Our starting design is a 68-residue minibinder set against the bifunctional protein PyrR from Ferrimicrobium.

Here is the target: MARSSTVLDEAEVERMIARMAHEILERLQRVQSLKSNPLSVIGIRSGGVWLGRRLCERLVEYAKLEIAFSEVSISSFRDDRPRTAVVDAVGIDQRLPVEQGVVILVDDVIQSGRTARAALEAILSSYRPELIQLAVLVDRGHRELPICPDYVGKNLPSALSEYVAVTPHGVTIHRA

And here is the binder: MEYEKLSDNIYILKARLKNGTLARRRVDIERNQIYFKVESKSEAGEFDFDEVIDQGFEAIEKIKKERQ

Here is the predicted structure of the unmutated complex.
Amino acid sequence: MARSSTVLDEAEVERMIARMAHEILERLQRVQSLKSNPLSVIGIRSGGVWLGRRLCERLVEYAKLEIAFSEVSISSFRDDRPRTAVVDAVGIDQRLPVEQGVVILVDDVIQSGRTARAALEAILSSYRPELIQLAVLVDRGHRELPICPDYVGKNLPSALSEYVAVTPHGVTIHRA
Amino acid sequence: MEYEKLSDNIYILKARLKNGTLARRRVDIERNQIYFKVESKSEAGEFDFDEVIDQGFEAIEKIKKERQ
């Protein structure tokens, strides 16, 4: 019988998101390009989209910034399901001065780092931001690439056989 | 839903939120991006953020369909 345990409840998830939004603003406070350029938040489909939206909500609450929100799909670059070479990028406007701007790439969980790598490739194929940073709610370890998130809600070491469910309502671990 | 073309791919979206507030956003139909900014006074507290984003993507899809 599969067993589950709650690691974060909904209130804890909201606090992690608020903390990460504050950290983003603190680390970016001296980036002069943000005075005239949007902060681009890009959610990796599908788990990074809801988190990206919640981060945007907090960022606009805490700071006077223009924010651009978009999504990216990387189905052709996932190491467990490489089906196509097509990446469904929700888009980055080349007309905006994104070569001077900052991108916050968002996913719910990081493990191997291959999803983040694929998303970086998709973004960089379209434009050249001044800076890209990675935000995740959960870092479960098991990295296979030299990719480290800049913002982490919770470091949650877990066995590869365990399934970690991350939702707006909480984080749970399911054991086989 | 009201929108005004600014350039080839950029539109201003003028749509009311459920609470009656008129929210203005820019959308990029090529990149599927929704741009927004909150002024320093109460505007952040008046927005249902999911509604803002959902209306933005709805407008992008509608504009793309009309340009087919």

Every structure and outcome here is a computed estimate, presumably reasonable, but never measured.

The binder's fourth strand runs alongside a target strand, with backbone hydrogen bonds from its Ile34 and Phe36 to the target's Phe69 and Ile67. Its second helix lies against a target helix, where binder Asp50 and Asp54 form salt bridges with target Arg53.

## Trial 1: Positions 26 and 35

We change arginine 26 to asparagine and tyrosine 35 to lysine. The arginine pairs with target Glu66, and the tyrosine rests on target Pro38 and Ala68. Predicted binding remains comparable, so we keep the starting design. The salt bridge and Pro38 contact go, perhaps offset by a new hydrogen bond from binder Gln33 to target Ser40.

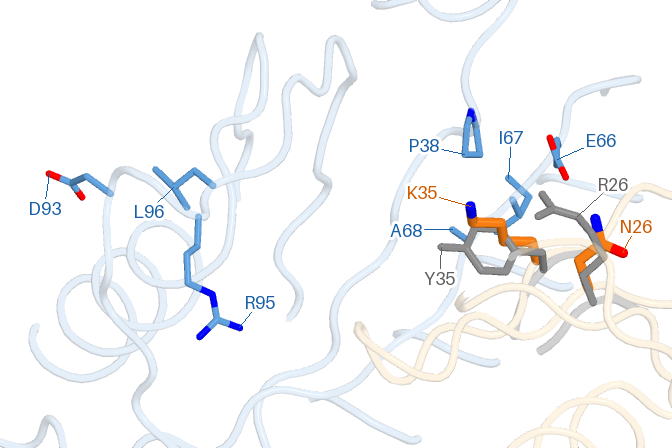
Arginine 26 to asparagine and tyrosine 35 to lysine, with old side chains gray, new ones orange, and target residues including Pro38, Glu66 and Ala68 blue. Dashes in these pictures mark polar contacts in a single prediction; the text follows the consensus of the predictions, so the two can differ.

## Trial 2: Positions 31 and 36

Next come arginine 31 to proline and phenylalanine 36 to isoleucine. The arginine grazes target Asp93 and Gln94, while the ring sits against target Cys56, Val60 and Ile67. This binder is predicted to underperform the running best. It shifts, Pro31 meets target Gln94 and Arg95, and Ile36 packs against only Val60. A stiffened loop or thinner packing could be responsible.

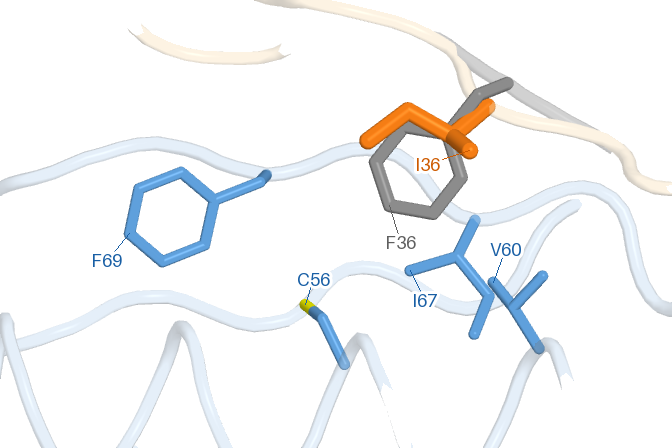
Phenylalanine 36 to isoleucine, beside target Cys56, Val60 and Ile67.

## Trial 3: Positions 54 and 57

We try aspartate 54 to alanine and phenylalanine 57 to tyrosine. The aspartate pairs with target Arg53, and the ring touches target Phe69 and Glu71. The computed verdict is a loss. Ala54 has no lasting partner, Tyr57 meets target Arg95, and the repositioned binder loses its backbone bond to Phe69. Either replacement might unseat the helix.

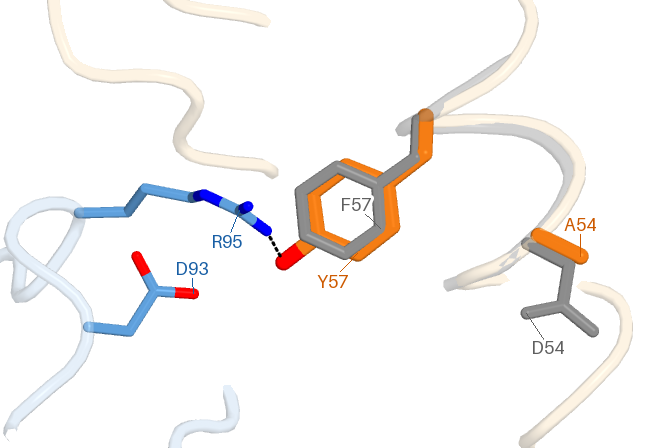
Aspartate 54 to alanine and phenylalanine 57 to tyrosine, overlaid near target Asp93 and Arg95.

## Trial 4: Positions 26 and 34

Now take arginine 26 to lysine, at the salt bridge to target Glu66, and isoleucine 34 to proline, at the backbone bond to target Phe69. This variant shows a large loss in predicted affinity, and cannot be placed reliably. Lysine keeps the charge, whereas proline lacks the backbone hydrogen used in strand pairing, making it the likelier, though unproven, cause.

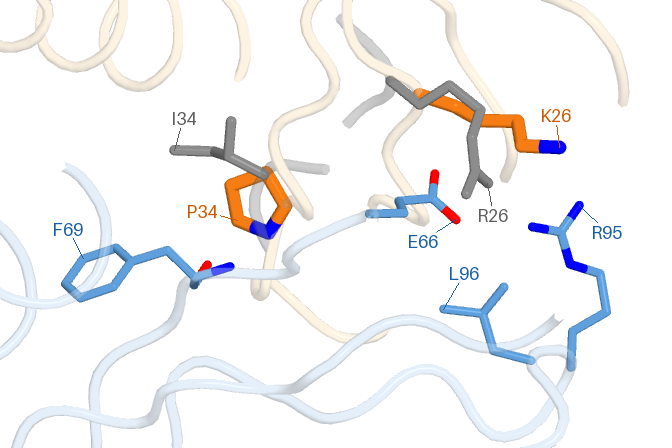
Arginine 26 to lysine and isoleucine 34 to proline, laid onto the earlier pose near target Glu66 and Phe69.

## Trial 5: Positions 35 and 36

Here we change tyrosine 35 to glutamate and phenylalanine 36 to tyrosine. Between them, the old rings cover target Pro38, Ala68, Cys56, Val60 and Ile67. With both applied, expected binding is sharply reduced. No trustworthy arrangement emerges, possibly because a charge and a hydroxyl are costly to bury against these nonpolar residues.

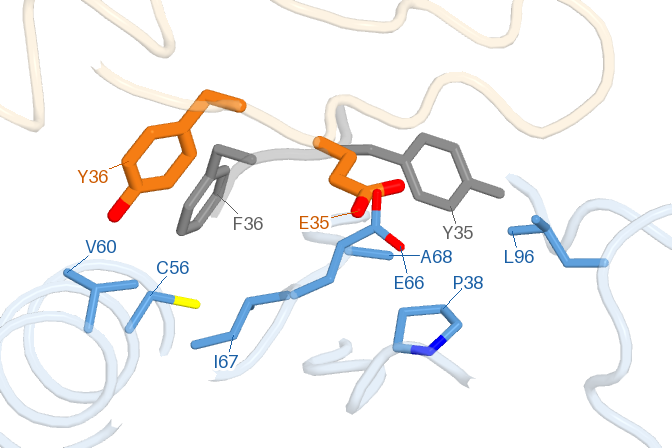
Tyrosine 35 to glutamate and phenylalanine 36 to tyrosine, laid onto the earlier pose near target Pro38, Val60 and Ala68.

## Trial 6: Positions 34 and 53

Consider isoleucine 34 to threonine and isoleucine 53 to threonine. The first bonds to the backbone of target Phe69, and the second leans on target Arg53 and Phe69. The binder ends up binding far worse in the prediction, with its position uncertain. Threonine is smaller and more polar, so the pair may weaken hydrophobic packing.

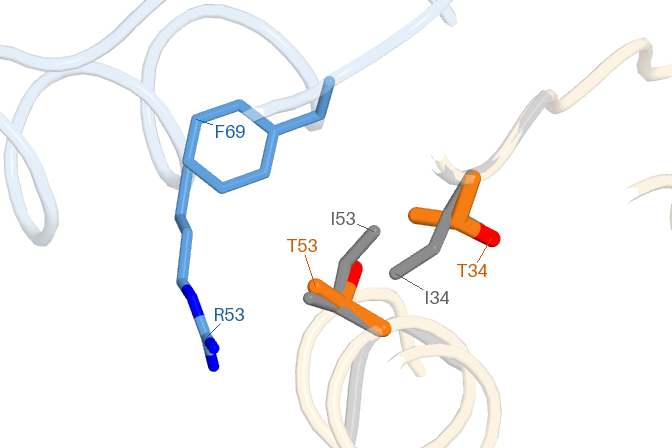
Isoleucines 34 and 53 to threonine, with target Arg53 and Phe69.

## Trial 7: Positions 50 and 54

We replace both acidic partners of target Arg53: aspartate 50 to threonine and aspartate 54 to proline. Predicted binding deteriorates, and we get no dependable placement. Neither newcomer can form a salt bridge, and proline may also distort the helix.

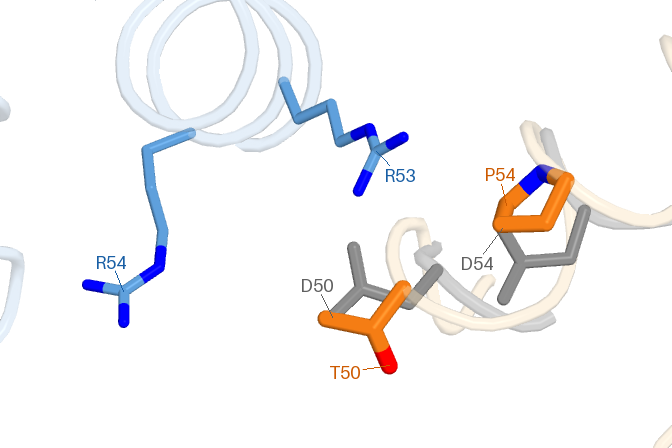
Aspartate 50 to threonine and aspartate 54 to proline, with target Arg53 and Arg54.

## Trial 8: Positions 36 and 38

Phenylalanine 36 to isoleucine returns, now with valine 38 to phenylalanine. Both old residues touch target Val60, and the ring also reaches Cys56 and Ile67. This binder is predicted to outperform the running best, and takes its place. Both new side chains meet Val60, and Ile36 keeps its backbone bond. Moving bulk from strand to loop may improve the fit, but we cannot credit either replacement alone.

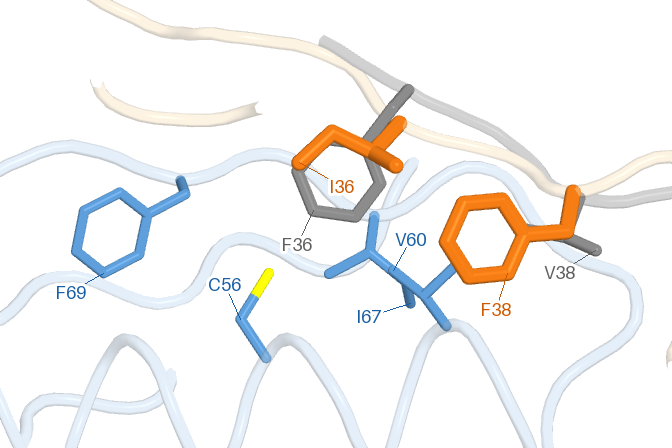
Phenylalanine 36 to isoleucine and valine 38 to phenylalanine, near target Cys56, Val60 and Ile67.

## Trial 9: Position 39

Glutamate 39 to aspartate shortens a loop residue with no persistent target contact. The computed verdict is neutral, so the glutamate stays. Aspartate finds no partner either, which probably explains the indifference.

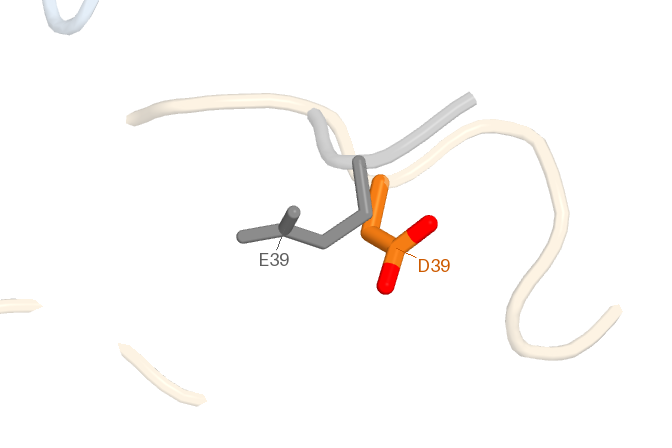
Glutamate 39 to aspartate, with no target residue close enough to draw.

## Trial 10: Position 57

Now we try phenylalanine 57 to tyrosine alone, where the ring lies against target Phe69 and Glu71. The variant shows a loss in predicted affinity. Tyr57 keeps Glu71 but leaves Phe69. Elsewhere, binder Arg31 gains a hydrogen bond to target Tyr127, while binder Tyr35 and Phe49 lose target Pro38 and Val60, respectively. In this setting, the hydroxyl seems to disturb packing more widely.

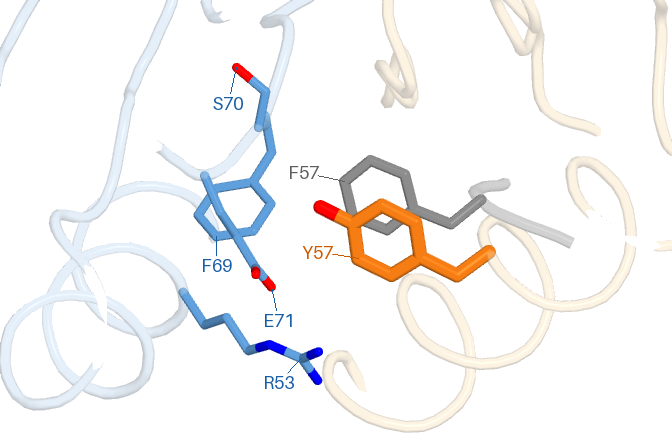
Phenylalanine 57 to tyrosine, beside target Phe69 and Glu71.

## Trial 11: Positions 33 and 37

We change glutamine 33 to asparagine and lysine 37 to glutamine. The former touches target Ser70, the latter target Leu65 and Glu66. With these applied, expected binding is reduced. Yet Asn33 hydrogen-bonds to Ser70, and Gln37 to the backbone of target Lys64. The contacts don't explain the loss, though removing a positive charge near Glu66 might.

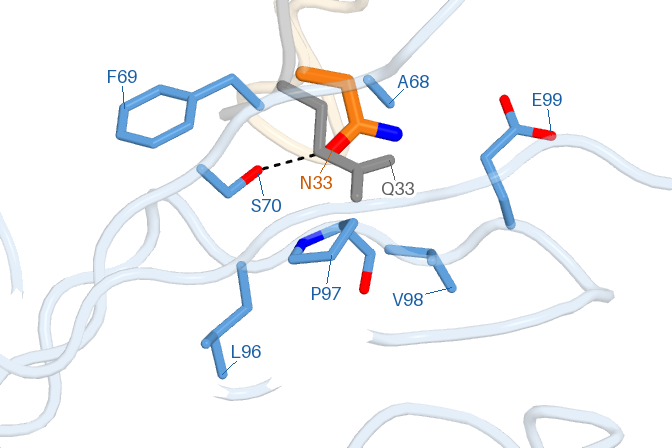
Glutamine 33 to asparagine, near target Ala68 and Ser70.

## Trial 12: Positions 31 and 46

Take arginine 31 to proline with glutamate 46 to asparagine. The arginine now rests on target Tyr127, while the glutamate has no regular target partner. The binder ends up with far worse predicted binding. Pro31 only brushes Tyr127, the binder shifts, and its Arg26 loses target Glu66. Both trials with Pro31 move the binder, which casts suspicion on it without isolating it.

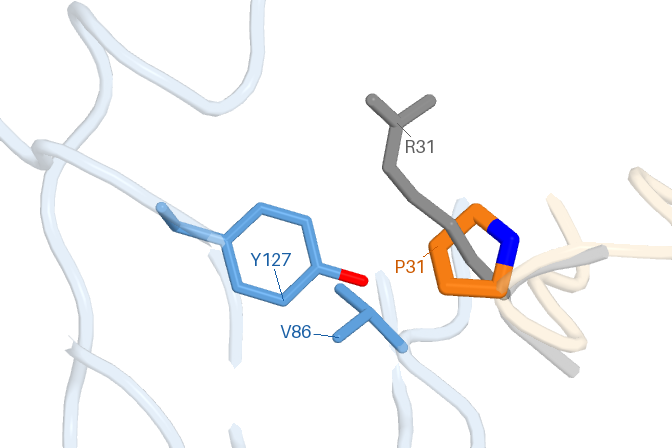
Arginine 31 to proline, overlaid near target Val86 and Tyr127.

## Trial 13: Positions 35 and 57

We combine tyrosine 35 to isoleucine with phenylalanine 57 to tyrosine. Tyr35 covers target Pro38, Glu66 and Ala68 and hydrogen-bonds to Glu99, while binder Phe57 touches target Phe69 and Glu71. Predicted binding improves, and we carry both forward. Ile35 keeps the packing without the hydrogen bond, and Tyr57 again leaves Phe69. Since Tyr57 alone does worse, the gain points to isoleucine, whose branched side chain may suit the strand better.

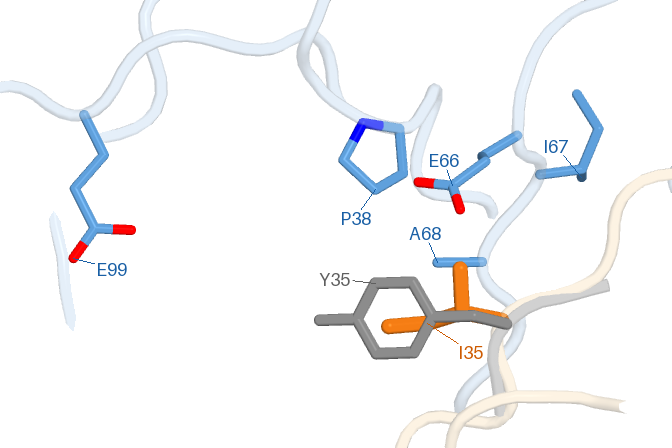
Tyrosine 35 to isoleucine, with target Pro38, Glu66, Ala68 and Glu99.

## Trial 14: Position 26

We try arginine 26 to lysine alone, at the salt bridge to target Glu66. The binder is predicted to outperform the running best, so we keep the lysine. The bridge survives, and binder Phe49 regains target Val60. Perhaps the smaller charged group lets the binder settle more snugly.

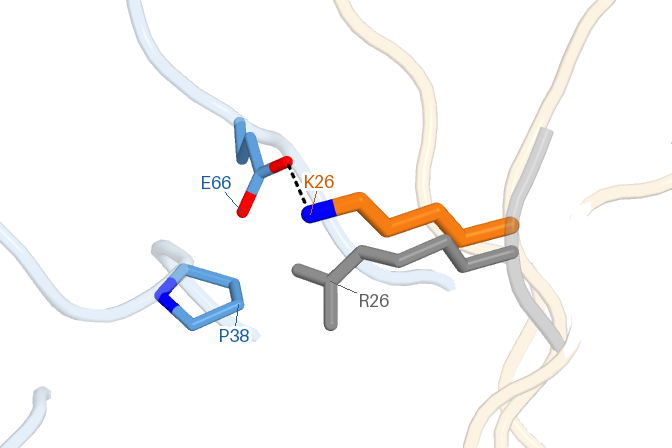
Arginine 26 to lysine, near target Pro38 and Glu66.

## Trial 15: Positions 10 and 38

Now come isoleucine 10 to leucine, with no stable target contact, and phenylalanine 38 to alanine, where the ring meets target Val60. The computed verdict is a gain, and both stay. Leu10 remains off the interface, and Ala38 only skims the target. However, binder Lys41 now forms a salt bridge with target Glu61, and binder Ala44 reaches Val60. Removing the ring may let their helix approach, though Leu10 could contribute through the fold.

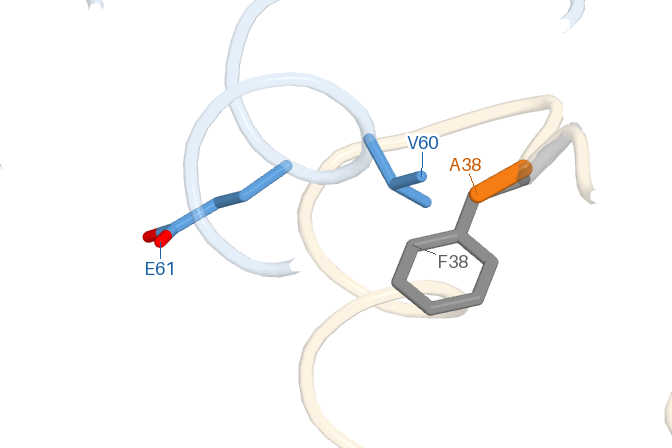
Phenylalanine 38 to alanine, beside target Val60 and Glu61.

## What this target wants

That last variant is our overall best, with far better predicted binding than the start: MEYEKLSDNLYILKARLKNGTLARRKVDIERNQIIIKAESKSEAGEFDFDEVIDQGYEAIEKIKKERQ

It carries Leu10, Lys26, Ile35, Ile36, Ala38 and Tyr57.

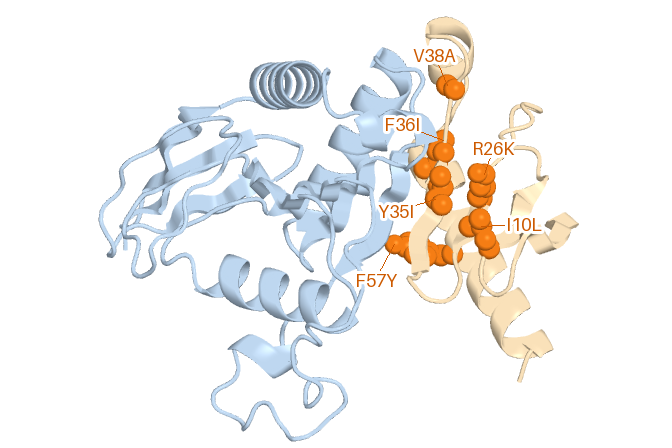
The final complex, with the target pale blue, the binder pale orange and the changed side chains as orange spheres.

So what do the predictions favor? At the center is a hydrophobic binder strand, with isoleucines at 34, 35 and 36, pairing with the backbone of target Ile67 and Phe69 and covering Pro38, Ala68 and Val60. Binder Phe49 and Ile53 extend that packing onto the target helix.

Around this center, they favor complementary charges: binder Lys26 for target Glu66, binder Arg31 for target Glu99, binder Lys41 for target Glu61, and binder Asp50 and Asp54 for target Arg53. Other choices depend on context. Both phenylalanine and alanine at binder position 38 appear in improved designs, and Tyr57 does so only alongside Ile35.

The predictions discourage proline at binder positions 31, 34 and 54, and added polarity at 34, 36 and 53, although these warnings all come from paired replacements. New hydrogen bonds are no guarantee of a predicted gain, so preserve the strand pairing and its surrounding packing first.